# Antibody mutations against aminoacyl carrier protein 1

The target is aminoacyl carrier protein 1 from Bradyrhizobium diazoefficiens.

Target sequence: MQAFNTDVRNRIIKLVKGILEQNALAADVTPQAKLVDVGLTSMDMVNLMLGVEAEFDFTIPQSEITPENFQSVETLERMVMTQLQPATAA

Starting antibody Fv, with the heavy chain (HC) and light chain (LC) each numbered sequentially: VH: QVQLVQSGAEVKKPGASVKVSCKASGYTFTWHLMHWVRQAPGQGLEWVGWIIPGIGLTFYAQKFRGRVTMTRDTSISTAYMELSRLRSDDTAVYYCARRANARKGSYFDYWGRGTLVTVSS VL: QAVLTQPPSVSGAPGQRVTISCTGSSSNIGAGQYVHWYQQLPGTAPKLLIYGNNNRASGVPDRFSGSKSGTSASLAITGLQAEDEADYYCQSRDDSFSSFVFGGGTQLTVL

Predicted complex (target, then binder):
């Protein structure tokens, strides 16, 4: 049985909280909060990107590295879910 | 041009600790995950864990949790792996390996030459 | 943890074709995870050979090829040469433990 009940949202929240903790910050990270407003800097966004790639084992396509996708936990969750789906035949 | 230069061989007694270094050059150190992989003499490759160099966040294989600590110093582009409470079956070559940033999963495009750690009484 | 299974050894004569299998499970290769291959010459660090199932790393001759089907992957070497004598490892990721897994390794002997 695979870990089917793994919650993509909660795993992303854990990554964001890990970055905040490294910055000596503690914040409630809601799925809708803008990541810049909870305290992530632009360098933190690079580290968040690397953390997502490590956690979910894929490299985020350049076309998906956008302000919209990295706006909040919720938008990042949607991008990750799309990347984990089987690719359409090209 | 990408190089991972590791510290020299170590001989340790059981119960001691060892800290292996891996100095990166030829790329931006904080833009790639660093992994550690070991190989006992005559044996296969065994993954130990990874570190995100920019923030120091780590993830260790279950076998090594509680005994391994991975750190880094971004000012000198160097990753470290420390293994404590050494036993004879920790004798191995310890490699650092850089994760490639490609769309085809996680694979290791550059490896250090390895650091032999020998644990003997 | 799920272990990728490789034959311990294979052999072939110069010019022949050999294959090295890498058998996984539904929690790794069967879950759609990519398979990568490394060559380790005696006394050296592993070197990336194939990534993403079937892509050759830079400088790798086209007589090396990789494939994946179901829960297994295969490395094929055609036109076997003496310098191909090495250990070969497959690698993937196991979803059950979020861990990276290697095959046990295959020693290729060129006779």

Every structure and outcome here is computed, and none comes from a measurement.

## HC A102T

Is it true that HC A102T would impair recognition of the target? Yes, predicted recognition is poorer. The mutation adds a branched, hydroxyl-bearing side chain to CDR-H3, but neither version can be placed reliably on the target, so contacts cannot explain the loss. The starting design remains the incumbent, the best so far.

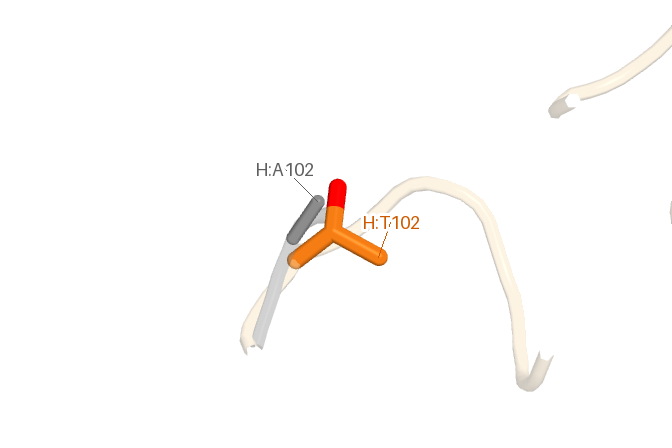
HC A102T, with the old binder laid onto the new pose, shows the old side chain in gray and the new in orange; target residues, blue elsewhere, are too distant to draw. Throughout, dashed lines are the polar contacts of just the one model drawn; the description keeps to bonds found in a majority of the models.

## HC W50L

Would HC W50L bind better or worse than the incumbent? Better, by prediction. Where the start has no dependable pose, this design rests HC Leu50, in CDR-H2, against target Ala54. Leucine plausibly suits that small nonpolar spot on a helix, though there are no earlier contacts to compare. This design becomes the incumbent.

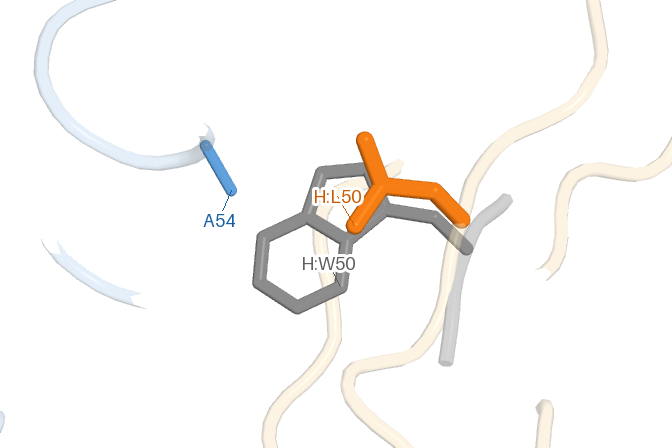
HC W50L is shown beside target Ala54.

## HC L50W, HC N101R and LC Q33Y

What do HC L50W, HC N101R and LC Q33Y together do to binding? They greatly improve it in the model. In CDR-H3, HC Asn101 only grazes target Leu50, whereas arginine lies against target Met49 and Thr59 and forms a salt bridge with Glu53. In CDR-L1, LC Tyr33 leans on target Asp57, where glutamine has no lasting contact. The restored HC Trp50 meets target Ala54, as leucine does.

The pose also shifts. HC Ile52, Ile55 and Leu57 gain packing with target Asn47, Gln22 and Gly18, respectively, while HC Trp31, Ile55 and Phe59 lose it with target Met43, Ile19 and Ala54. No single mutation can take the credit, and all three carry forward.

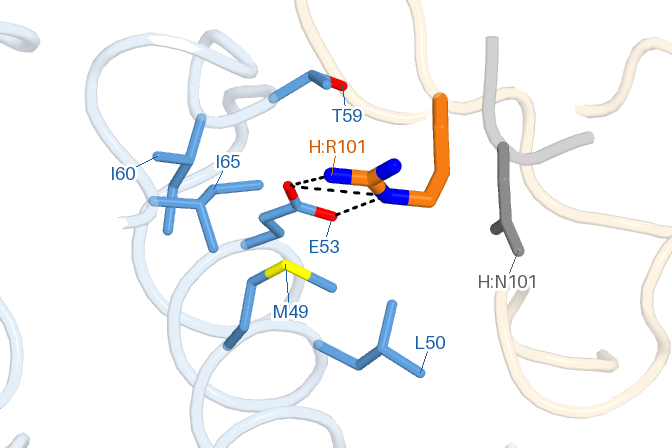
HC N101R is shown among target Met49, Leu50, Glu53, Thr59, Ile60 and Ile65.

## HC L33W

Does HC L33W compromise binding? Yes, the predicted loss is large. HC Leu33, in CDR-H1, nestles against target Leu50 and Ala54, and with tryptophan there the antibody has no reliable pose. The bulky ring is probably too much for this nonpolar patch. Leucine stays.

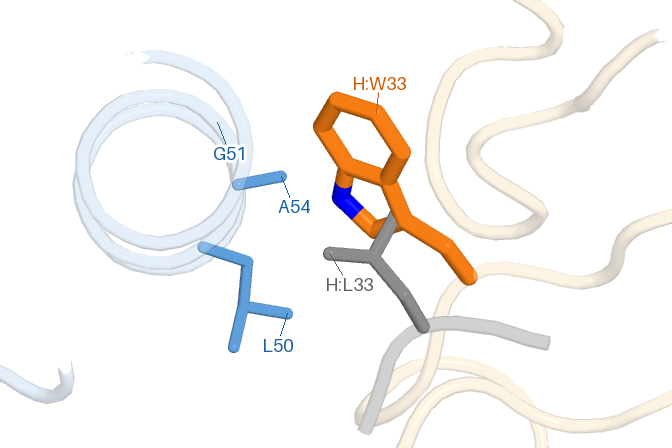
HC L33W is shown with target Leu50, Gly51 and Ala54.

## LC F100L

Does LC F100L retain, exceed or fall short of the incumbent's binding? It is predicted to exceed it. In CDR-L3, LC Phe100 brushes target Ala54, while leucine brushes Asp57. Elsewhere, HC Arg99 loses its packing against target Glu53, though a salt bridge links them. These changes do not readily explain the gain; perhaps the smaller side chain is easier to accommodate. The mutation joins the incumbent.

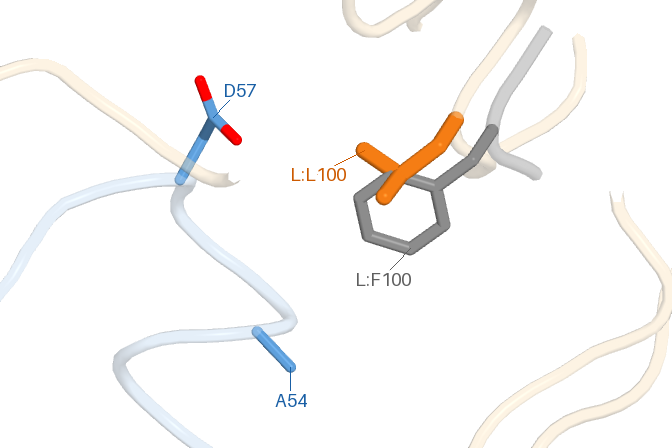
LC F100L is shown near target Ala54 and Asp57.

## HC S106Y

HC S106Y would impair recognition: true or false? True, and severely, according to the prediction. HC Ser106, in CDR-H3, hydrogen-bonds to target Asp57 through both backbone and side chain. Tyrosine trades those bonds for packing against target Glu53, Ala54 and Asp57.

LC Ala31 and Tyr33 pick up target Ala3, but HC Leu33 and Ile52 lose their packing with target Ala54 and Leu50, respectively. A small polar residue seems to fit here better than a large ring, and serine is kept.

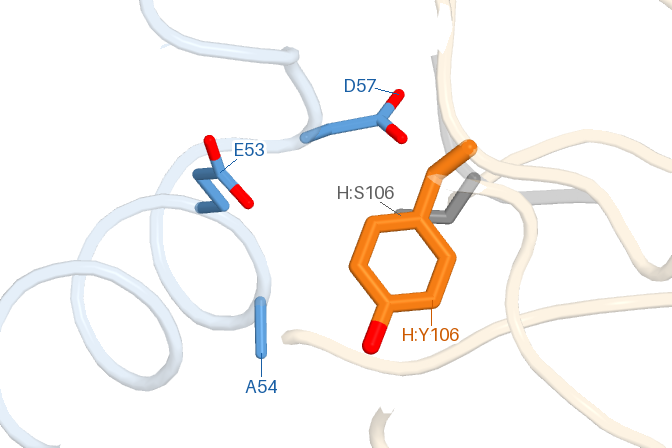
HC S106Y is shown against target Glu53, Ala54 and Asp57.

## HC K104F

Would HC K104F bind better or worse than the incumbent? Neither; predicted binding is about the same. This CDR-H3 position makes no persistent target contact as lysine or phenylalanine, which may be why exchanging a charge for a ring matters so little. The incumbent keeps lysine.

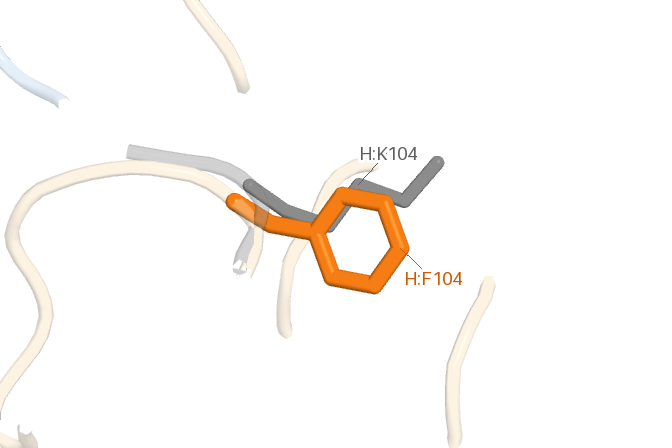
HC K104F is shown with no target residue near enough to draw.

## HC R99Y

What does HC R99Y do to binding? It sharply impairs it in the model. HC Arg99, in CDR-H3, forms a salt bridge with target Glu53 and hydrogen-bonds to Thr59 and the backbone of Phe58. Tyrosine lies against target Glu53 and hydrogen-bonds to it and to Thr59, but loses the charge pairing and the backbone bond.

New contacts elsewhere, with target Met43, Ile19 and Gln2, do not compensate. Positive charge beside target Glu53 therefore looks important, and arginine stays.

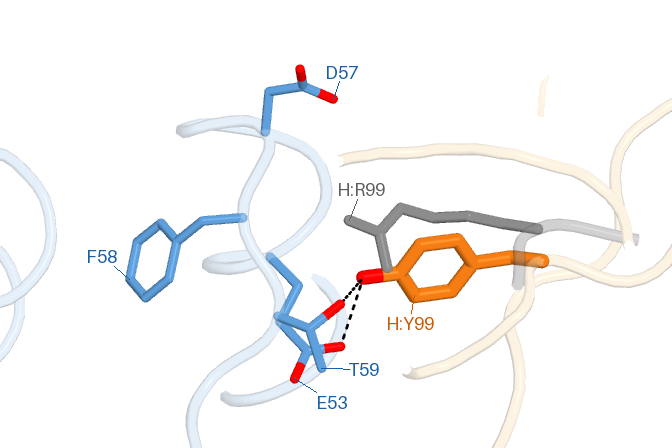
HC R99Y is shown with target Glu53, Asp57, Phe58 and Thr59.

## HC W50Y, I52T and A102Q

Do HC W50Y, I52T and A102Q compromise binding? Yes, computed binding is weaker. HC Tyr50 still meets target Ala54, and HC Gln102 keeps alanine's backbone hydrogen bond to target Thr59. In CDR-H2, HC Thr52 replaces isoleucine's packing against target Asn47 and Leu50 with a hydrogen bond to Asn47.

HC Thr30 and Ile55 gain contacts, while HC Leu33 and Leu57 each lose some. Reduced nonpolar packing may be the cost, but the mutations cannot be judged separately. None is kept.

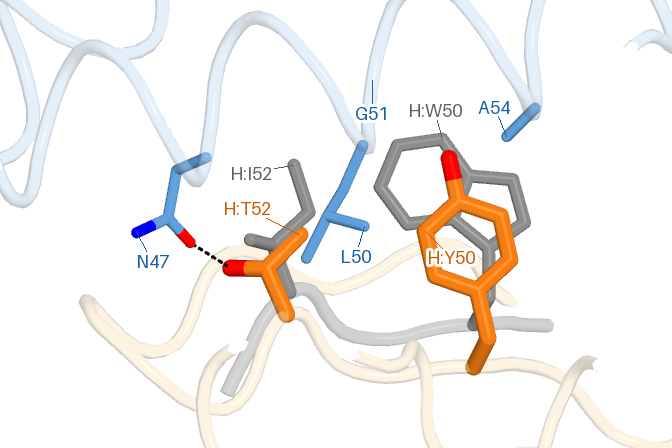
HC I52T and W50Y are shown with target Asn47, Leu50, Gly51 and Ala54.

## HC W31R, R99G and A102S

Does a design with HC W31R, R99G and A102S match, exceed or fall short of the incumbent? Its predicted binding falls far short. Glycine gives up HC Arg99's links to target Glu53, Phe58 and Thr59. In CDR-H1, HC Arg31 presses on target Val46, which tryptophan only skims, and HC Ser102 adds a bond between its backbone and that of target Thr59.

HC Ile55 and Arg103 gain contacts as HC Leu33 and Leu57 lose packing. Given R99Y, removing HC Arg99 is the likeliest cause, though it is not isolated here. The incumbent stands.

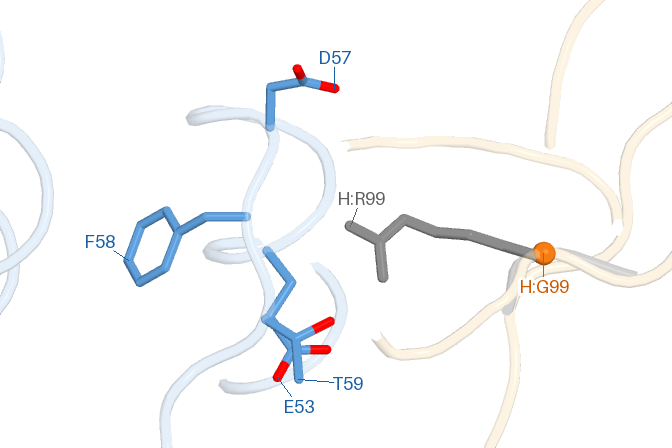
HC R99G is shown with target Glu53, Asp57, Phe58 and Thr59.

## HC A102S

Is it true that HC A102S alone would impair recognition? It is, as modelled. Alanine and serine both hydrogen-bond to target Thr59 through the backbone, so the contacts leave the decline unexplained. The added hydroxyl may give up water without finding a partner. Alanine stays.

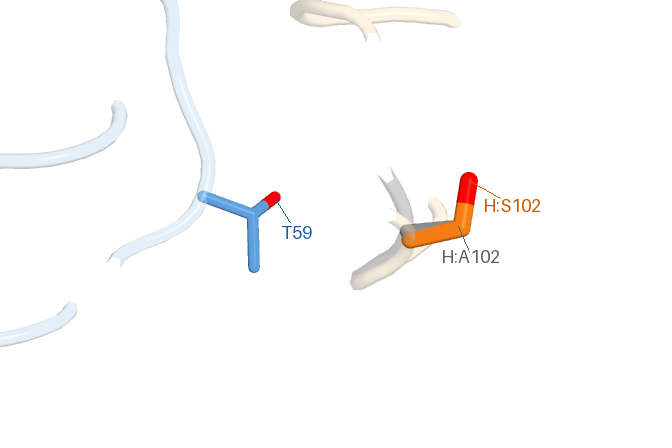
HC A102S is shown beside target Thr59.

## HC W31R, HC A102S and LC S96L

Would a design with HC W31R, HC A102S and LC S96L bind the target more or less tightly than the incumbent? Neither; the prediction is roughly level. HC position 31 still skims target Val46 and Leu50, HC position 102 keeps its bond to target Thr59, and LC position 96, in CDR-L3, has no stable contact either way. HC Arg103 gains packing with target Pro61, which might offset the cost of A102S. The incumbent is unchanged.

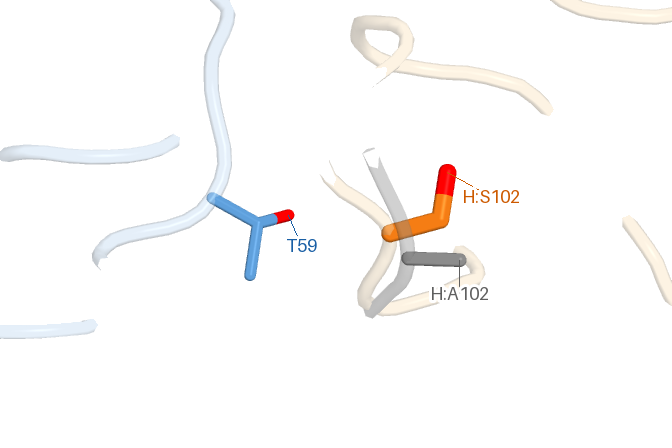
HC A102S in this combination is shown beside target Thr59.

## HC W31R, G56S and L57N

How do HC W31R, G56S and L57N affect binding? They are predicted to weaken it greatly. In CDR-H2, HC Leu57 sits against target Gly18 and Gln22, whereas asparagine only grazes Lys14, Leu15 and Gly18. HC positions 31 and 56 touch the target lightly before and after.

The pose moves, adding contacts with target Phe4 and Ile19 but pulling HC Ile52 off target Asn47 and Leu50, and HC Ile55 off target Gln22. Leucine plausibly covers the helix surface at target Gly18 better than polar asparagine, although losing the flexible HC Gly56 could also matter. The design is set aside.

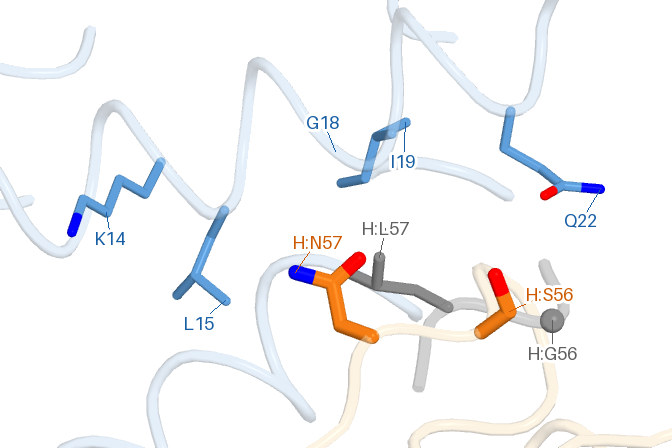
HC L57N and G56S are shown with target Lys14, Leu15, Gly18, Ile19 and Gln22.

## HC W31R

Does HC W31R by itself compromise binding? No, predicted binding about matches the incumbent's. Both side chains only brush target Val46 and Leu50, suggesting a tolerant edge position. New CDR-L1 contacts with target Met1, Gln2 and Ala3 bring no evident benefit. Tryptophan stays.

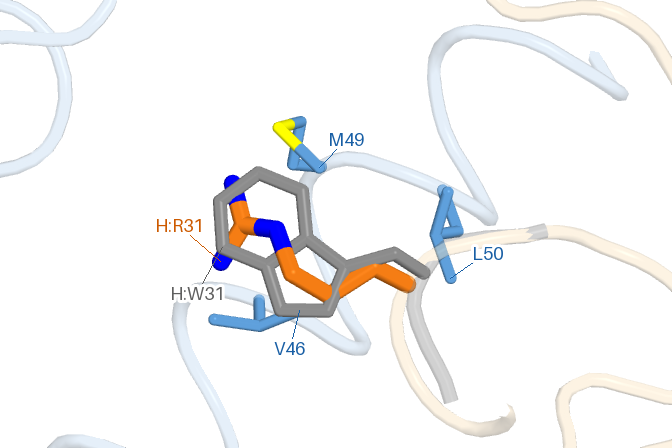
HC W31R is shown near target Val46, Met49 and Leu50.

## HC W31R, HC A102S and LC Y33N

Does a design with HC W31R, HC A102S and LC Y33N retain, exceed or fall short of the incumbent's binding? It falls far short in the prediction. LC Asn33 loses tyrosine's contact with target Asp57, while HC Arg31 remains marginal and HC Ser102 adds a backbone bond to target Thr59.

LC Tyr34 reaches target Ala87, but HC Leu33, HC Arg101 and LC Arg93 lose contacts with target Leu50, Met49 and Ala54, respectively. The same HC pair is tolerated alongside LC S96L, so suspicion falls on Y33N, though it is never tested alone. The incumbent holds.

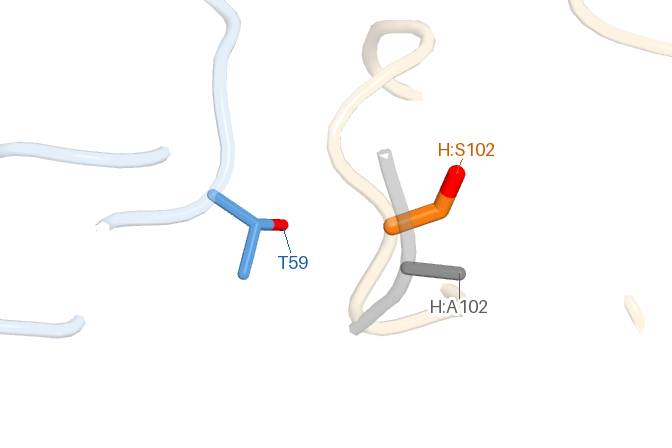
HC A102S in this design is shown next to target Thr59.

## What this target wants from a binder

The best design overall carries HC N101R, LC Q33Y and LC F100L. It has a confidently modelled interface and is predicted to bind far better than the start.

Its sequence: VH: QVQLVQSGAEVKKPGASVKVSCKASGYTFTWHLMHWVRQAPGQGLEWVGWIIPGIGLTFYAQKFRGRVTMTRDTSISTAYMELSRLRSDDTAVYYCARRARARKGSYFDYWGRGTLVTVSS VL: QAVLTQPPSVSGAPGQRVTISCTGSSSNIGAGYYVHWYQQLPGTAPKLLIYGNNNRASGVPDRFSGSKSGTSASLAITGLQAEDEADYYCQSRDDSFSSLVFGGGTQLTVL

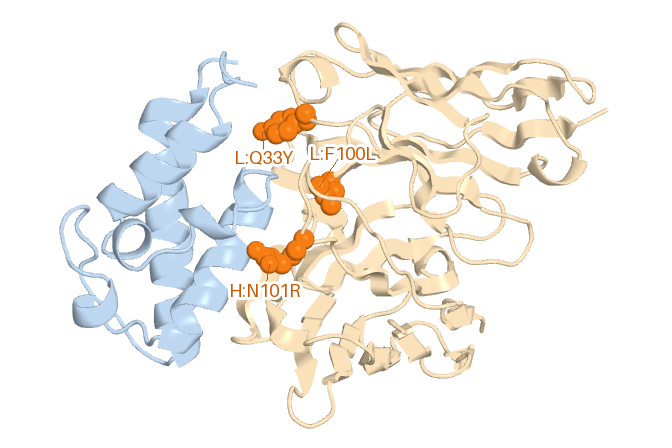
The whole complex shows the target in pale blue and the binder in pale orange, with side chains that differ from the start as orange spheres.

The predictions favor positive charge at target Glu53, supplied by HC Arg99 and Arg101. In the adjoining target loop, Asp57 is met by a small hydrogen-bonding residue, HC Ser106, and an aromatic ring, LC Tyr33. LC Arg93 also lies against target Asp57 and bonds to the backbone of Ala54 and Glu55. HC Ala102 holds target Thr59 through its backbone.

Along the target's helices, they favor nonpolar side chains: HC Leu33, Trp50 and Ile52 over target Asn47, Leu50 and Ala54, and HC Ile55 and Leu57 around target Gln22. Leucine is preferred to phenylalanine at LC position 100, while HC positions 31 and 104 tolerate the replacements tried.

They argue against large rings at HC positions 33 and 106, removing the charge at HC position 99, and serine or threonine at HC position 102. Less certainly, they disfavor small polar replacements for HC Ile52, HC Leu57 and LC Tyr33. In these models, extra contacts at the rim do not make up for losing the central ones.